The target is a Sel1 repeat-containing protein from Lonepinella koalarum, or possibly one domain of it. The site is a largely helical surface, where aromatic side chains lie among small, polar and charged ones.

Target sequence: MLKKLLLVTMIGLSFSISIYANEIDDLMVKAEQGDEQALFDLALKYYHGDGVKQAYKQATYWYQQAAEQGVRN

The binder is a nanobody, which starts as: QVQLVESGGGLVQPGGSLRLSCAASGSTFRRPASGWYRQAPGKQRELVAHIFEDGGTNYADSVKGRFTISRDNAKNTVYLQMNSLKPEDTAVYYCNELSLPEGVPITDTKGRHFSWGQGTQVTVSS

Here is the predicted structure of the unmutated complex.
Amino acid sequence: MLKKLLLVTMIGLSFSISIYANEIDDLMVKAEQGDEQALFDLALKYYHGDGVKQAYKQATYWYQQAAEQGVRN
Amino acid sequence: QVQLVESGGGLVQPGGSLRLSCAASGSTFRRPASGWYRQAPGKQRELVAHIFEDGGTNYADSVKGRFTISRDNAKNTVYLQMNSLKPEDTAVYYCNELSLPEGVPITDTKGRHFSWGQGTQVTVSS
């Protein structure tokens, strides 16, 4: 009884943490595939510090990647 | 749409200074991000400095403390003040700019546009 309850609770907690933590990871996957919108969304995340520590250096990098992808499209 | 014109390049001795300008021609746009890049012969284009509409900046390590990027929104112009110039700074300098119409979200792929200038030569030589 207790062992099964702890397993279900830990699985549920992991699932909840994974859901809330994955937005940046999902954007990274799409950005690595060349999705221009995801590249801009990453740039905005770093520009505002939304889900990541605010960093103009990283915002600059992702804006540059988006600009280069827009030219190729 | 937006056209960018660089100016202020030229020949200067080591230790000298130049001020580059990047003027956006035409209509009123929101310009969230602007930058200066450079390309030396036989090398890839590299970032020099970047400025956001809120005034945040980013510099390449090789120019920190010597170069200053700034913007004048009333003139639709971005500047690069280059001090303590070195022969290694010799390159064609390009500006770029992300622009969009007023009221259009930056995430709107139809409304936003990256523009590049044609470049201005900076030569640092004795």

Numbering runs sequentially along each chain, with no antibody scheme. Every structure and binding outcome here is computed, and none is measured. Each mutant is built on and compared with the parent sequence, the best design so far. Swaps always refer to the binder.

## Mutant 1

Q: Assume Ala33Ile and Leu98Phe are introduced. Is binding predicted to drop?

A: Yes, it's predicted to drop. Ala33 in CDR1 rests on target Tyr63, and Leu98 in CDR3 on target Phe40 and Tyr63. Both swaps add bulk, but the mutant has no reliable pose to show what goes wrong.

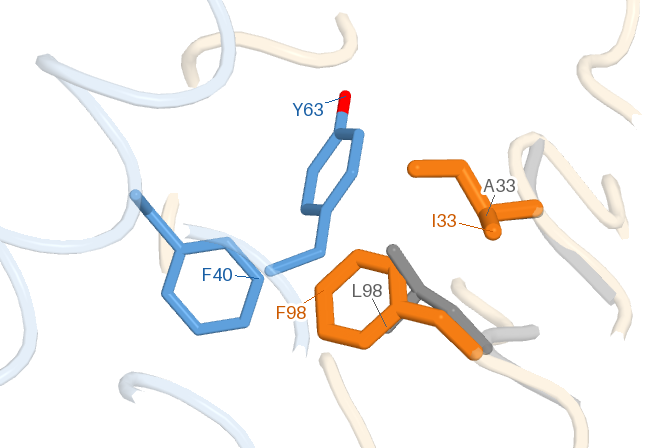
Leu98Phe and Ala33Ile overlaid on the parent's pose near target Phe40 and Tyr63, with old side chains gray, new ones orange and target residues blue. Only one of the repeated predictions is pictured each time, with dashes for its possible hydrogen bonds; the description keeps to bonds found in a majority of the models.

## Mutant 2

Q: Would I regret ordering Pro32Ile with Leu98Phe?

A: Not really; predicted binding is about unchanged. Phe98 keeps leucine's partners, while Ile32 in CDR1 grazes target Leu44, Tyr47 and Tyr63, where proline had no steady contact. Binder Asp54 loses its hydrogen bond to target Tyr47. The parent stays.

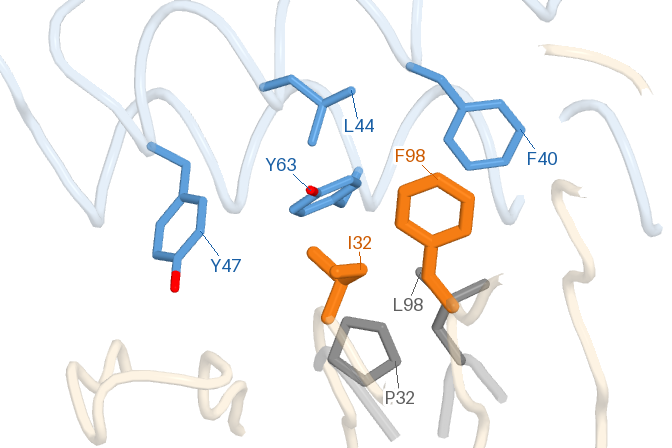
Leu98Phe and Pro32Ile beside target Phe40, Leu44, Tyr47 and Tyr63.

## Mutant 3

Q: True or false: His50Trp, Phe52Tyr, Thr107Ser and Arg112Val would cost some binding.

A: True, by prediction, and the pose becomes uncertain. In the parent's CDR2, His50 hydrogen-bonds to target Thr60, and Phe52 nestles among target Tyr47, Tyr56, Ala59 and Tyr63. Larger replacements may fit poorly. In CDR3, Arg112 had leaned on target Phe40, while Thr107 had no steady partner.

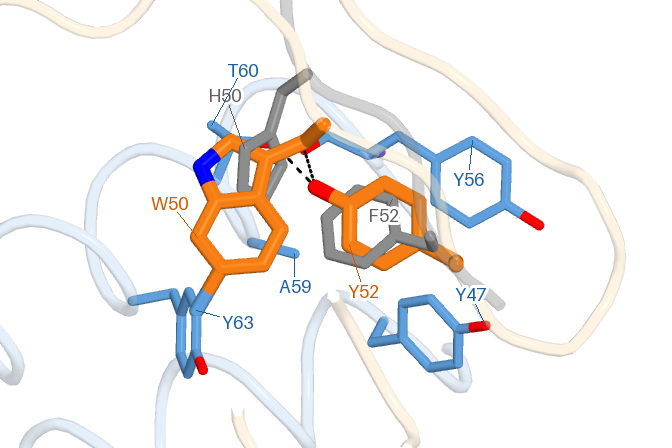
Phe52Tyr and His50Trp with target Tyr47, Tyr56, Thr60 and Tyr63.

## Mutant 4

Q: Is Glu53Lys plus Asp54Phe worth synthesizing for tighter binding?

A: No, it's predicted to bind worse, with no dependable pose. In CDR2, Glu53 only brushes target Tyr47, but Asp54 hydrogen-bonds to target Tyr47 and Tyr56. Phenylalanine's side chain cannot make such bonds, and the charge reversal next door may also matter.

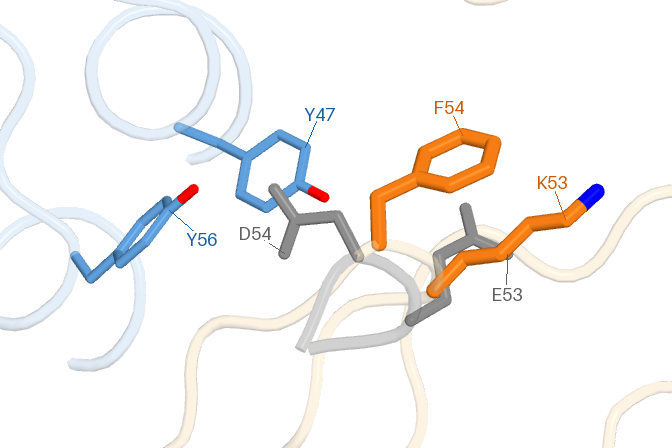
Asp54Phe and Glu53Lys near target Tyr47 and Tyr56.

## Mutant 5

Q: With Phe52Met and Asp54Ile, would the complex be more or less stable?

A: Less stable, the prediction says, and the binder finds no clear position. CDR2 gives up both an aromatic ring and a hydrogen-bonding carboxylate, suggesting that greasiness alone doesn't satisfy the target's tyrosines.

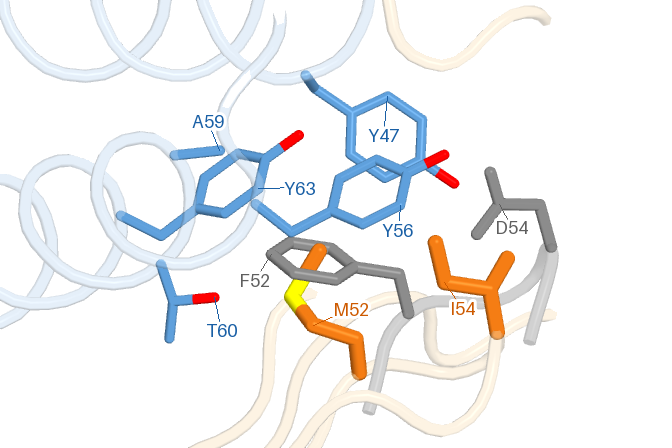
Phe52Met and Asp54Ile with target Tyr47, Tyr56, Ala59 and Tyr63.

## Mutant 6

Q: Assume Phe52Ile, Gly56Lys, Asn58His and Thr107Tyr go in. Is binding predicted to fall?

A: Yes, it's predicted to fall, and the pose is unresolved. The ring at 52 goes again. In CDR2, Gly56 had skimmed target Tyr56 and Asn58 had touched target Lys57, whose charge might repel a new lysine. No single swap can be blamed.

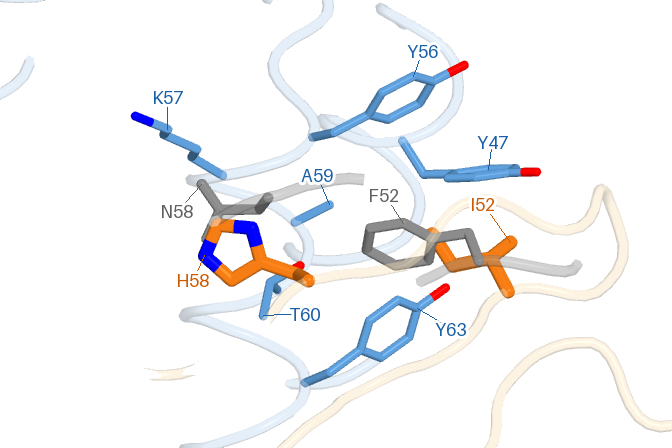
Phe52Ile and Asn58His near target Tyr47, Tyr56, Lys57 and Thr60.

## Mutant 7

Q: Would I regret ordering Ala33Gly, Phe52Tyr, Gly56Leu and Phe114Pro together?

A: Probably; predicted binding worsens, without a trustworthy pose. Glycine removes the methyl group that met target Tyr63. In CDR3, proline constrains the backbone and replaces a ring that lay on target Phe40, Tyr63 and Ala67. The two enlarged CDR2 residues could contribute too.

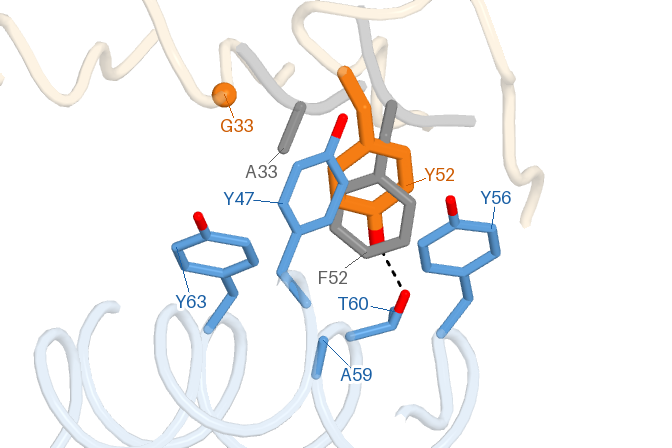
Phe52Tyr and Ala33Gly with target Tyr47, Tyr56 and Tyr63.

## Mutant 8

Q: True or false: Asn58Tyr, Leu98Phe, Thr109Pro and Phe114Val would cost some binding.

A: False; predicted binding improves, and this becomes the parent sequence. Tyr58 spans target Lys57 and Thr60. Phe98 still meets target Phe40 and Tyr63, adding a backbone hydrogen bond with the latter. Pro109 in CDR3 settles against target Gln37, which threonine only grazed. Val114 keeps target Phe40 and Ala67 but releases Tyr63. Shrinking 114 may make room for Phe98, though the four swaps share the credit.

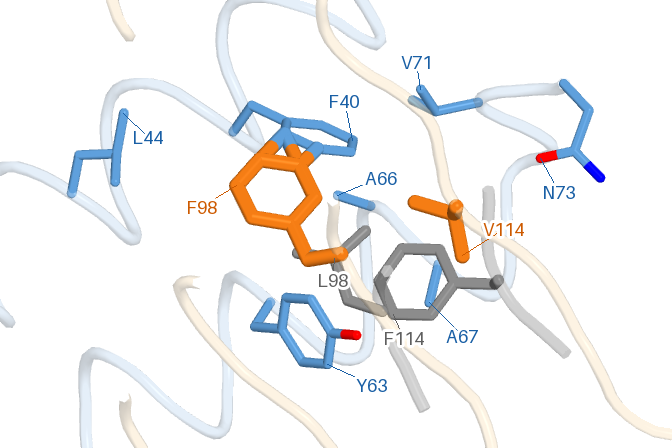
Phe114Val and Leu98Phe against target Phe40, Tyr63 and Ala67.

## Mutant 9

Q: Is Gly56Val plus Arg112His worth making for tighter binding?

A: No, it's predicted to bind far worse, with no settled pose. In this parent, Arg112 lies on target Phe40, hydrogen-bonds to target Gln37 and forms a salt bridge with target Asp41. Shorter and mostly neutral, histidine is unlikely to manage all that. Valine may also strain CDR2 where glycine was flexible.

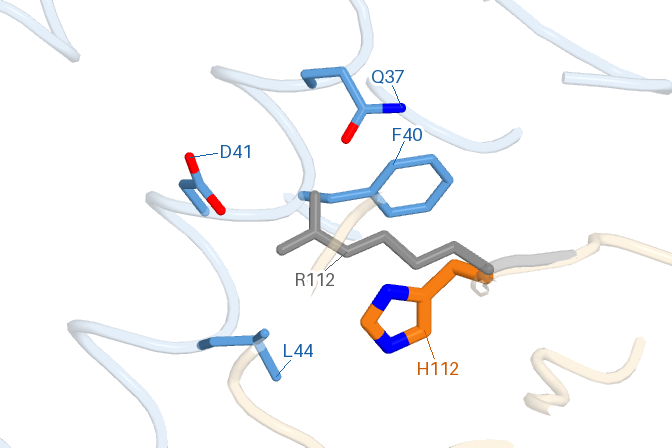
Arg112His near target Gln37, Phe40 and Asp41.

## Mutant 10

Q: With Phe52Tyr, Phe98Tyr, His113Leu and Ser115Gln, would the complex be more or less stable?

A: Much less stable, as modelled, and its arrangement is uncertain. His113 and Ser115 in CDR3 have no steady partners, so suspicion falls on the two interface rings. Each gains a hydroxyl, which can be costly to bury without a hydrogen bond.

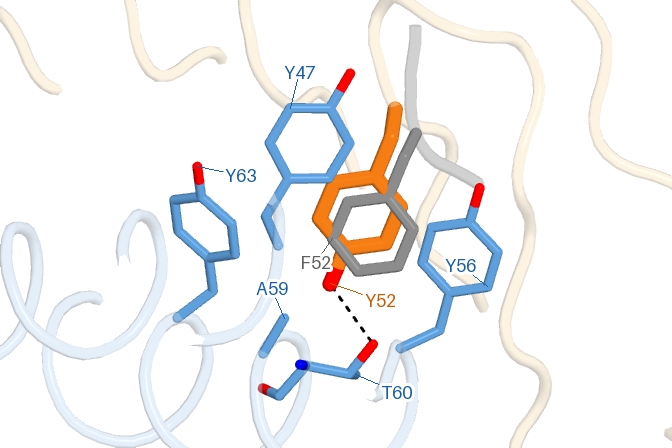
Phe52Tyr among target Tyr47, Tyr56, Ala59, Thr60 and Tyr63.

## Mutant 11

Q: Assume Phe52Thr, Tyr58Trp, Arg112His and Val114Thr are introduced. Is binding predicted to drop?

A: Yes, it's predicted to drop steeply, leaving no credible pose. All four positions touch the target in the parent. Losing both the Phe52 ring and the arginine that pairs with target Asp41 is a plausible cause, which says little about the other swaps.

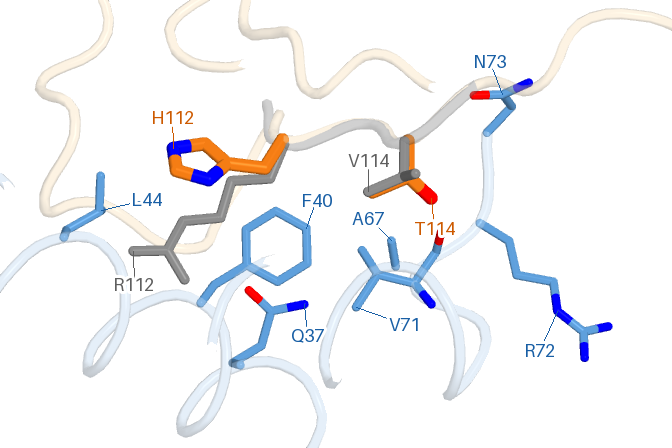
Arg112His and Val114Thr overlaid on the parent's pose near target Gln37, Phe40 and Ala67.

## Mutant 12

Q: Would I regret ordering Ala33Leu with Val114Met?

A: Probably; predicted binding is far worse. Leu33 still meets target Tyr63, and Met114 adds target Ala66 to valine's partners, Phe40 and Ala67. These contacts don't explain the loss.

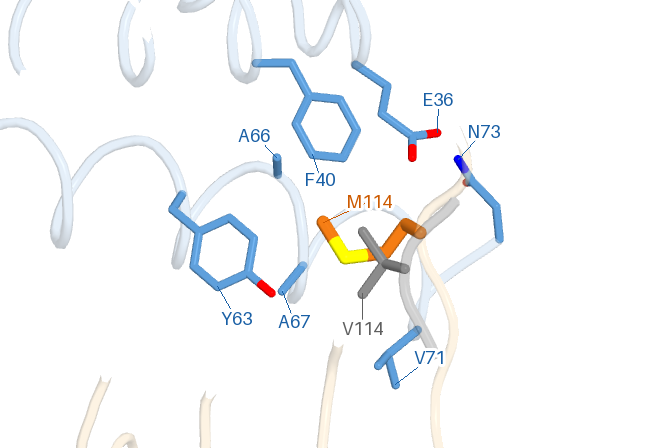
Val114Met beside target Phe40, Ala66 and Ala67.

## Mutant 13

Q: True or false: Ser34Asn and Ser115Gly would cost some binding.

A: False; predicted binding is roughly retained. Neither position, in CDR1 and CDR3 respectively, holds the target steadily before or after, which may explain the tolerance. The parent stays.

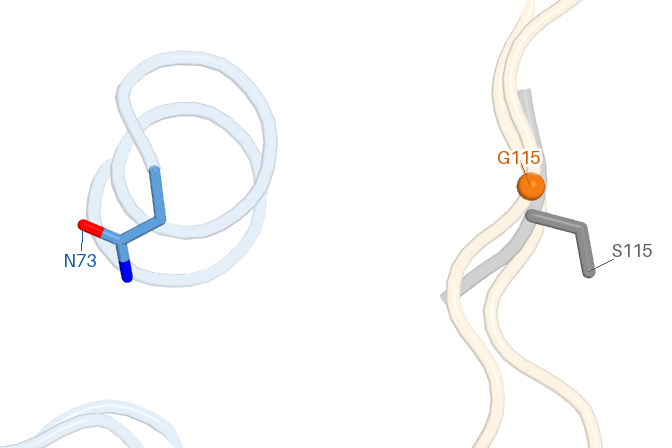
Ser115Gly near target Asn73.

## Mutant 14

Q: Is Leu100Val plus Val114Thr worth synthesizing for tighter binding?

A: Likely so; predicted binding improves, and both swaps carry forward. CDR3 position 100 makes no steady contact either way. Thr114 gives up valine's packing and just brushes target Glu36 and Ala67. Meanwhile, binder Phe98 gains target Ala66, and binder Arg112 hydrogen-bonds to the backbone of target Gln37. The benefit may come from the loop resettling.

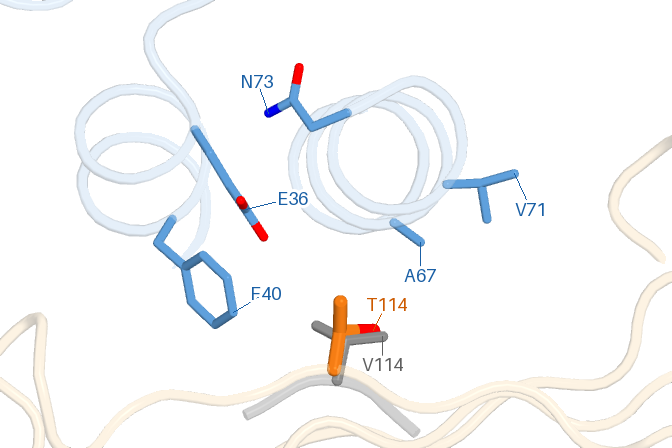
Val114Thr near target Glu36, Phe40 and Ala67.

## Mutant 15

Q: With Phe52His, Tyr58Phe, Ile106Leu and Pro109Ile, would the complex be more or less stable?

A: Much less stable, by prediction, and the binder shifts. His52 hydrogen-bonds to target Tyr63 but loses target Tyr56, Ala59 and Thr60. Phe58 trades target Lys57 for Tyr63. In CDR3, Leu106 loosens isoleucine's hold on target Leu44, and Ile109 leaves target Gln37. New framework contacts apparently fail to compensate, so even similar-looking side chains may not be interchangeable.

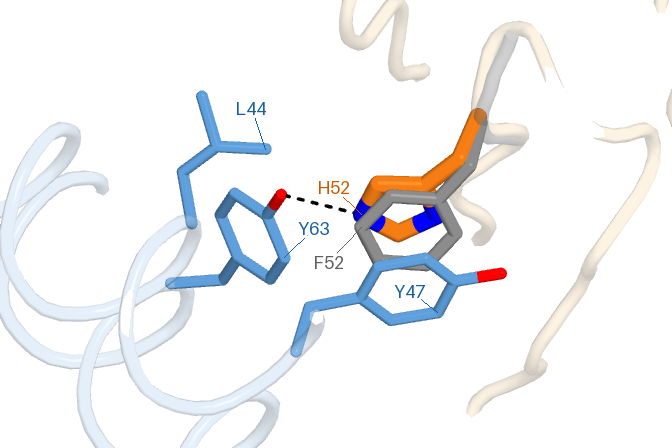
Phe52His near target Leu44, Tyr47 and Tyr63, with the old binder overlaid on the new pose.

## Mutant 16

Q: Assume Thr57Val and His113Phe go in. Is binding predicted to fall?

A: No, it's predicted to stay level, and the parent stays. Val57 in CDR2 skims target Tyr56 as threonine did, and Phe113 loses histidine's faint touch on target Phe40. Both positions seem peripheral.

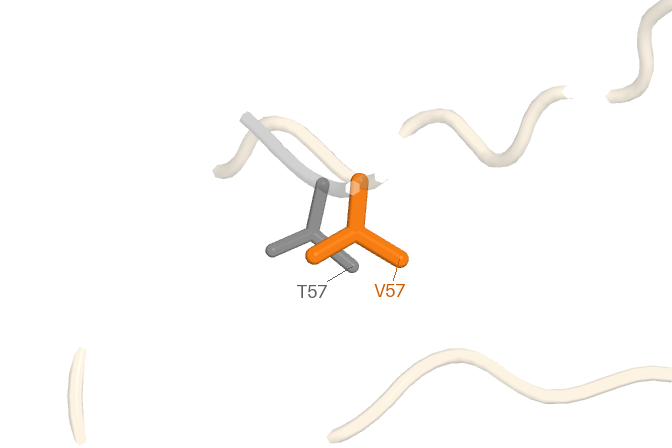
Thr57Val, with no target residue close enough to draw.

## Mutant 17

Q: Would I regret ordering Pro32Trp, Ala33Val, Tyr58Trp and His113Leu together?

A: Probably; predicted binding falls sharply. Where proline grazed target Tyr63, Trp32 spreads across target Phe40, Leu44, Tyr47, His48 and Tyr63. Val33 and Trp58 keep their predecessors' partners, and Leu113 has none. But framework Tyr37 loses target Gln64, framework Leu47 moves off target Thr60, and binder Arg112 loses its bond to the target's Gln37 backbone. The bulky Trp32 may be wedging the interface out of alignment.

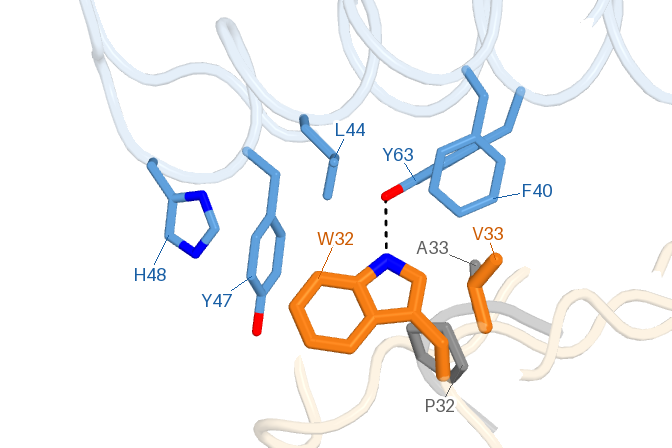
Pro32Trp and Ala33Val against target Phe40, Leu44, Tyr47, His48 and Tyr63.

## Mutant 18

Q: True or false: Pro32Ile and Ala33Ile would cost some binding.

A: False; predicted binding rises, making this the parent sequence. Ile32 lightly touches target Leu44 and Tyr47, while Ile33 takes alanine's place on target Tyr63. Binder His50 and Asn96 gain hydrogen bonds to target Thr60 and Tyr63 respectively, and binder Tyr58 reaches target Tyr56, though binder Phe52 and Phe98 shed some packing. Ala33Ile also featured in mutant 1's predicted loss, so its value probably depends on its neighbors.

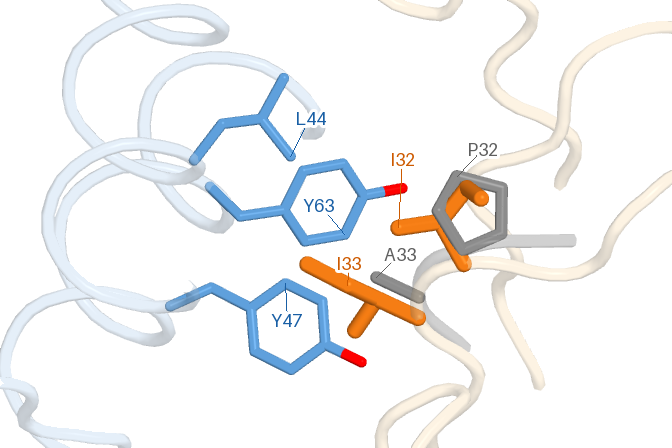
Ala33Ile and Pro32Ile beside target Leu44, Tyr47 and Tyr63.

## Mutant 19

Q: Is Gly56Ser plus Phe98Ser worth making for tighter binding?

A: No, it's predicted to bind far worse, and no convincing pose emerges. Phe98 covers target Phe40, Leu44 and Tyr63, a hydrophobic patch that small, polar serine is unlikely to fill. Losing the CDR2 glycine may hurt as well.

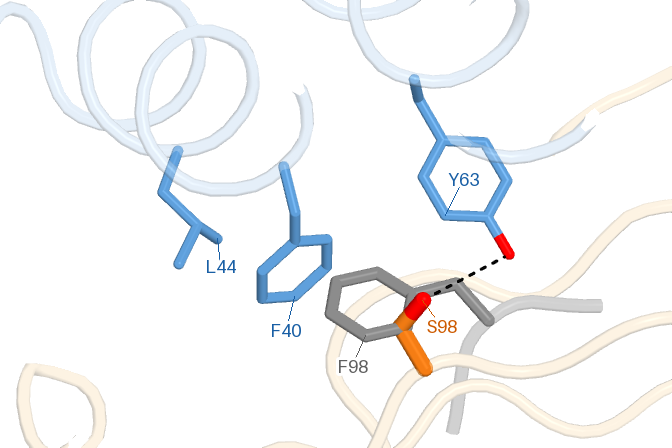
Phe98Ser facing target Phe40, Leu44 and Tyr63.

## What this target wants

The best design overall is mutant 18, predicted to bind far better than the start, with a confidently modelled interface. It carries Pro32Ile, Ala33Ile, Asn58Tyr, Leu98Phe, Leu100Val, Thr109Pro and Phe114Thr.

Final sequence: QVQLVESGGGLVQPGGSLRLSCAASGSTFRRIISGWYRQAPGKQRELVAHIFEDGGTYYADSVKGRFTISRDNAKNTVYLQMNSLKPEDTAVYYCNEFSVPEGVPITDPKGRHTSWGQGTQVTVSS

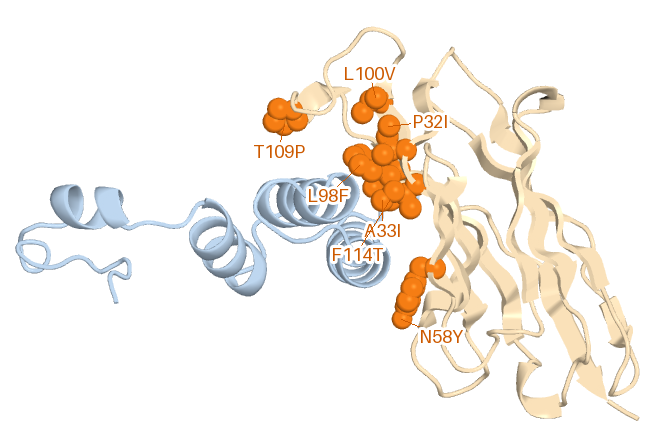
The final complex, with the target pale blue, the binder pale orange and side chains that differ from the start as orange spheres.

The predictions favor aromatic packing edged by polar bonds. Binder Phe98 covers target Phe40, Leu44 and Tyr63, while binder Phe52 meets target Tyr47, Tyr56 and Ala59, and binder Tyr58 meets target Tyr56, Lys57 and Thr60. Around them, the favored binder residues are His50 bonding to target Thr60, Asp54 to target Tyr47 and Tyr56, Asn96 to target Tyr63, and a long, positive Arg112 reaching target Gln37 and Asp41.

The best model also pairs isoleucines at binder positions 32 and 33, sets binder Ile106 on target Leu44 and binder Pro109 on target Gln37, and keeps position 114 small beside target Ala67. Framework Tyr37, Leu47 and Trp116 complete the interface.

The predictions discourage replacing binder Phe52, Asp54, Gly56 or Arg112, or putting serine or tyrosine at 98. Every such mutant fares worse, although each carries other swaps too. They also caution against bulk for its own sake: the mutants with Trp32 or Met114 touch more of the target at those positions, yet are predicted to bind far worse.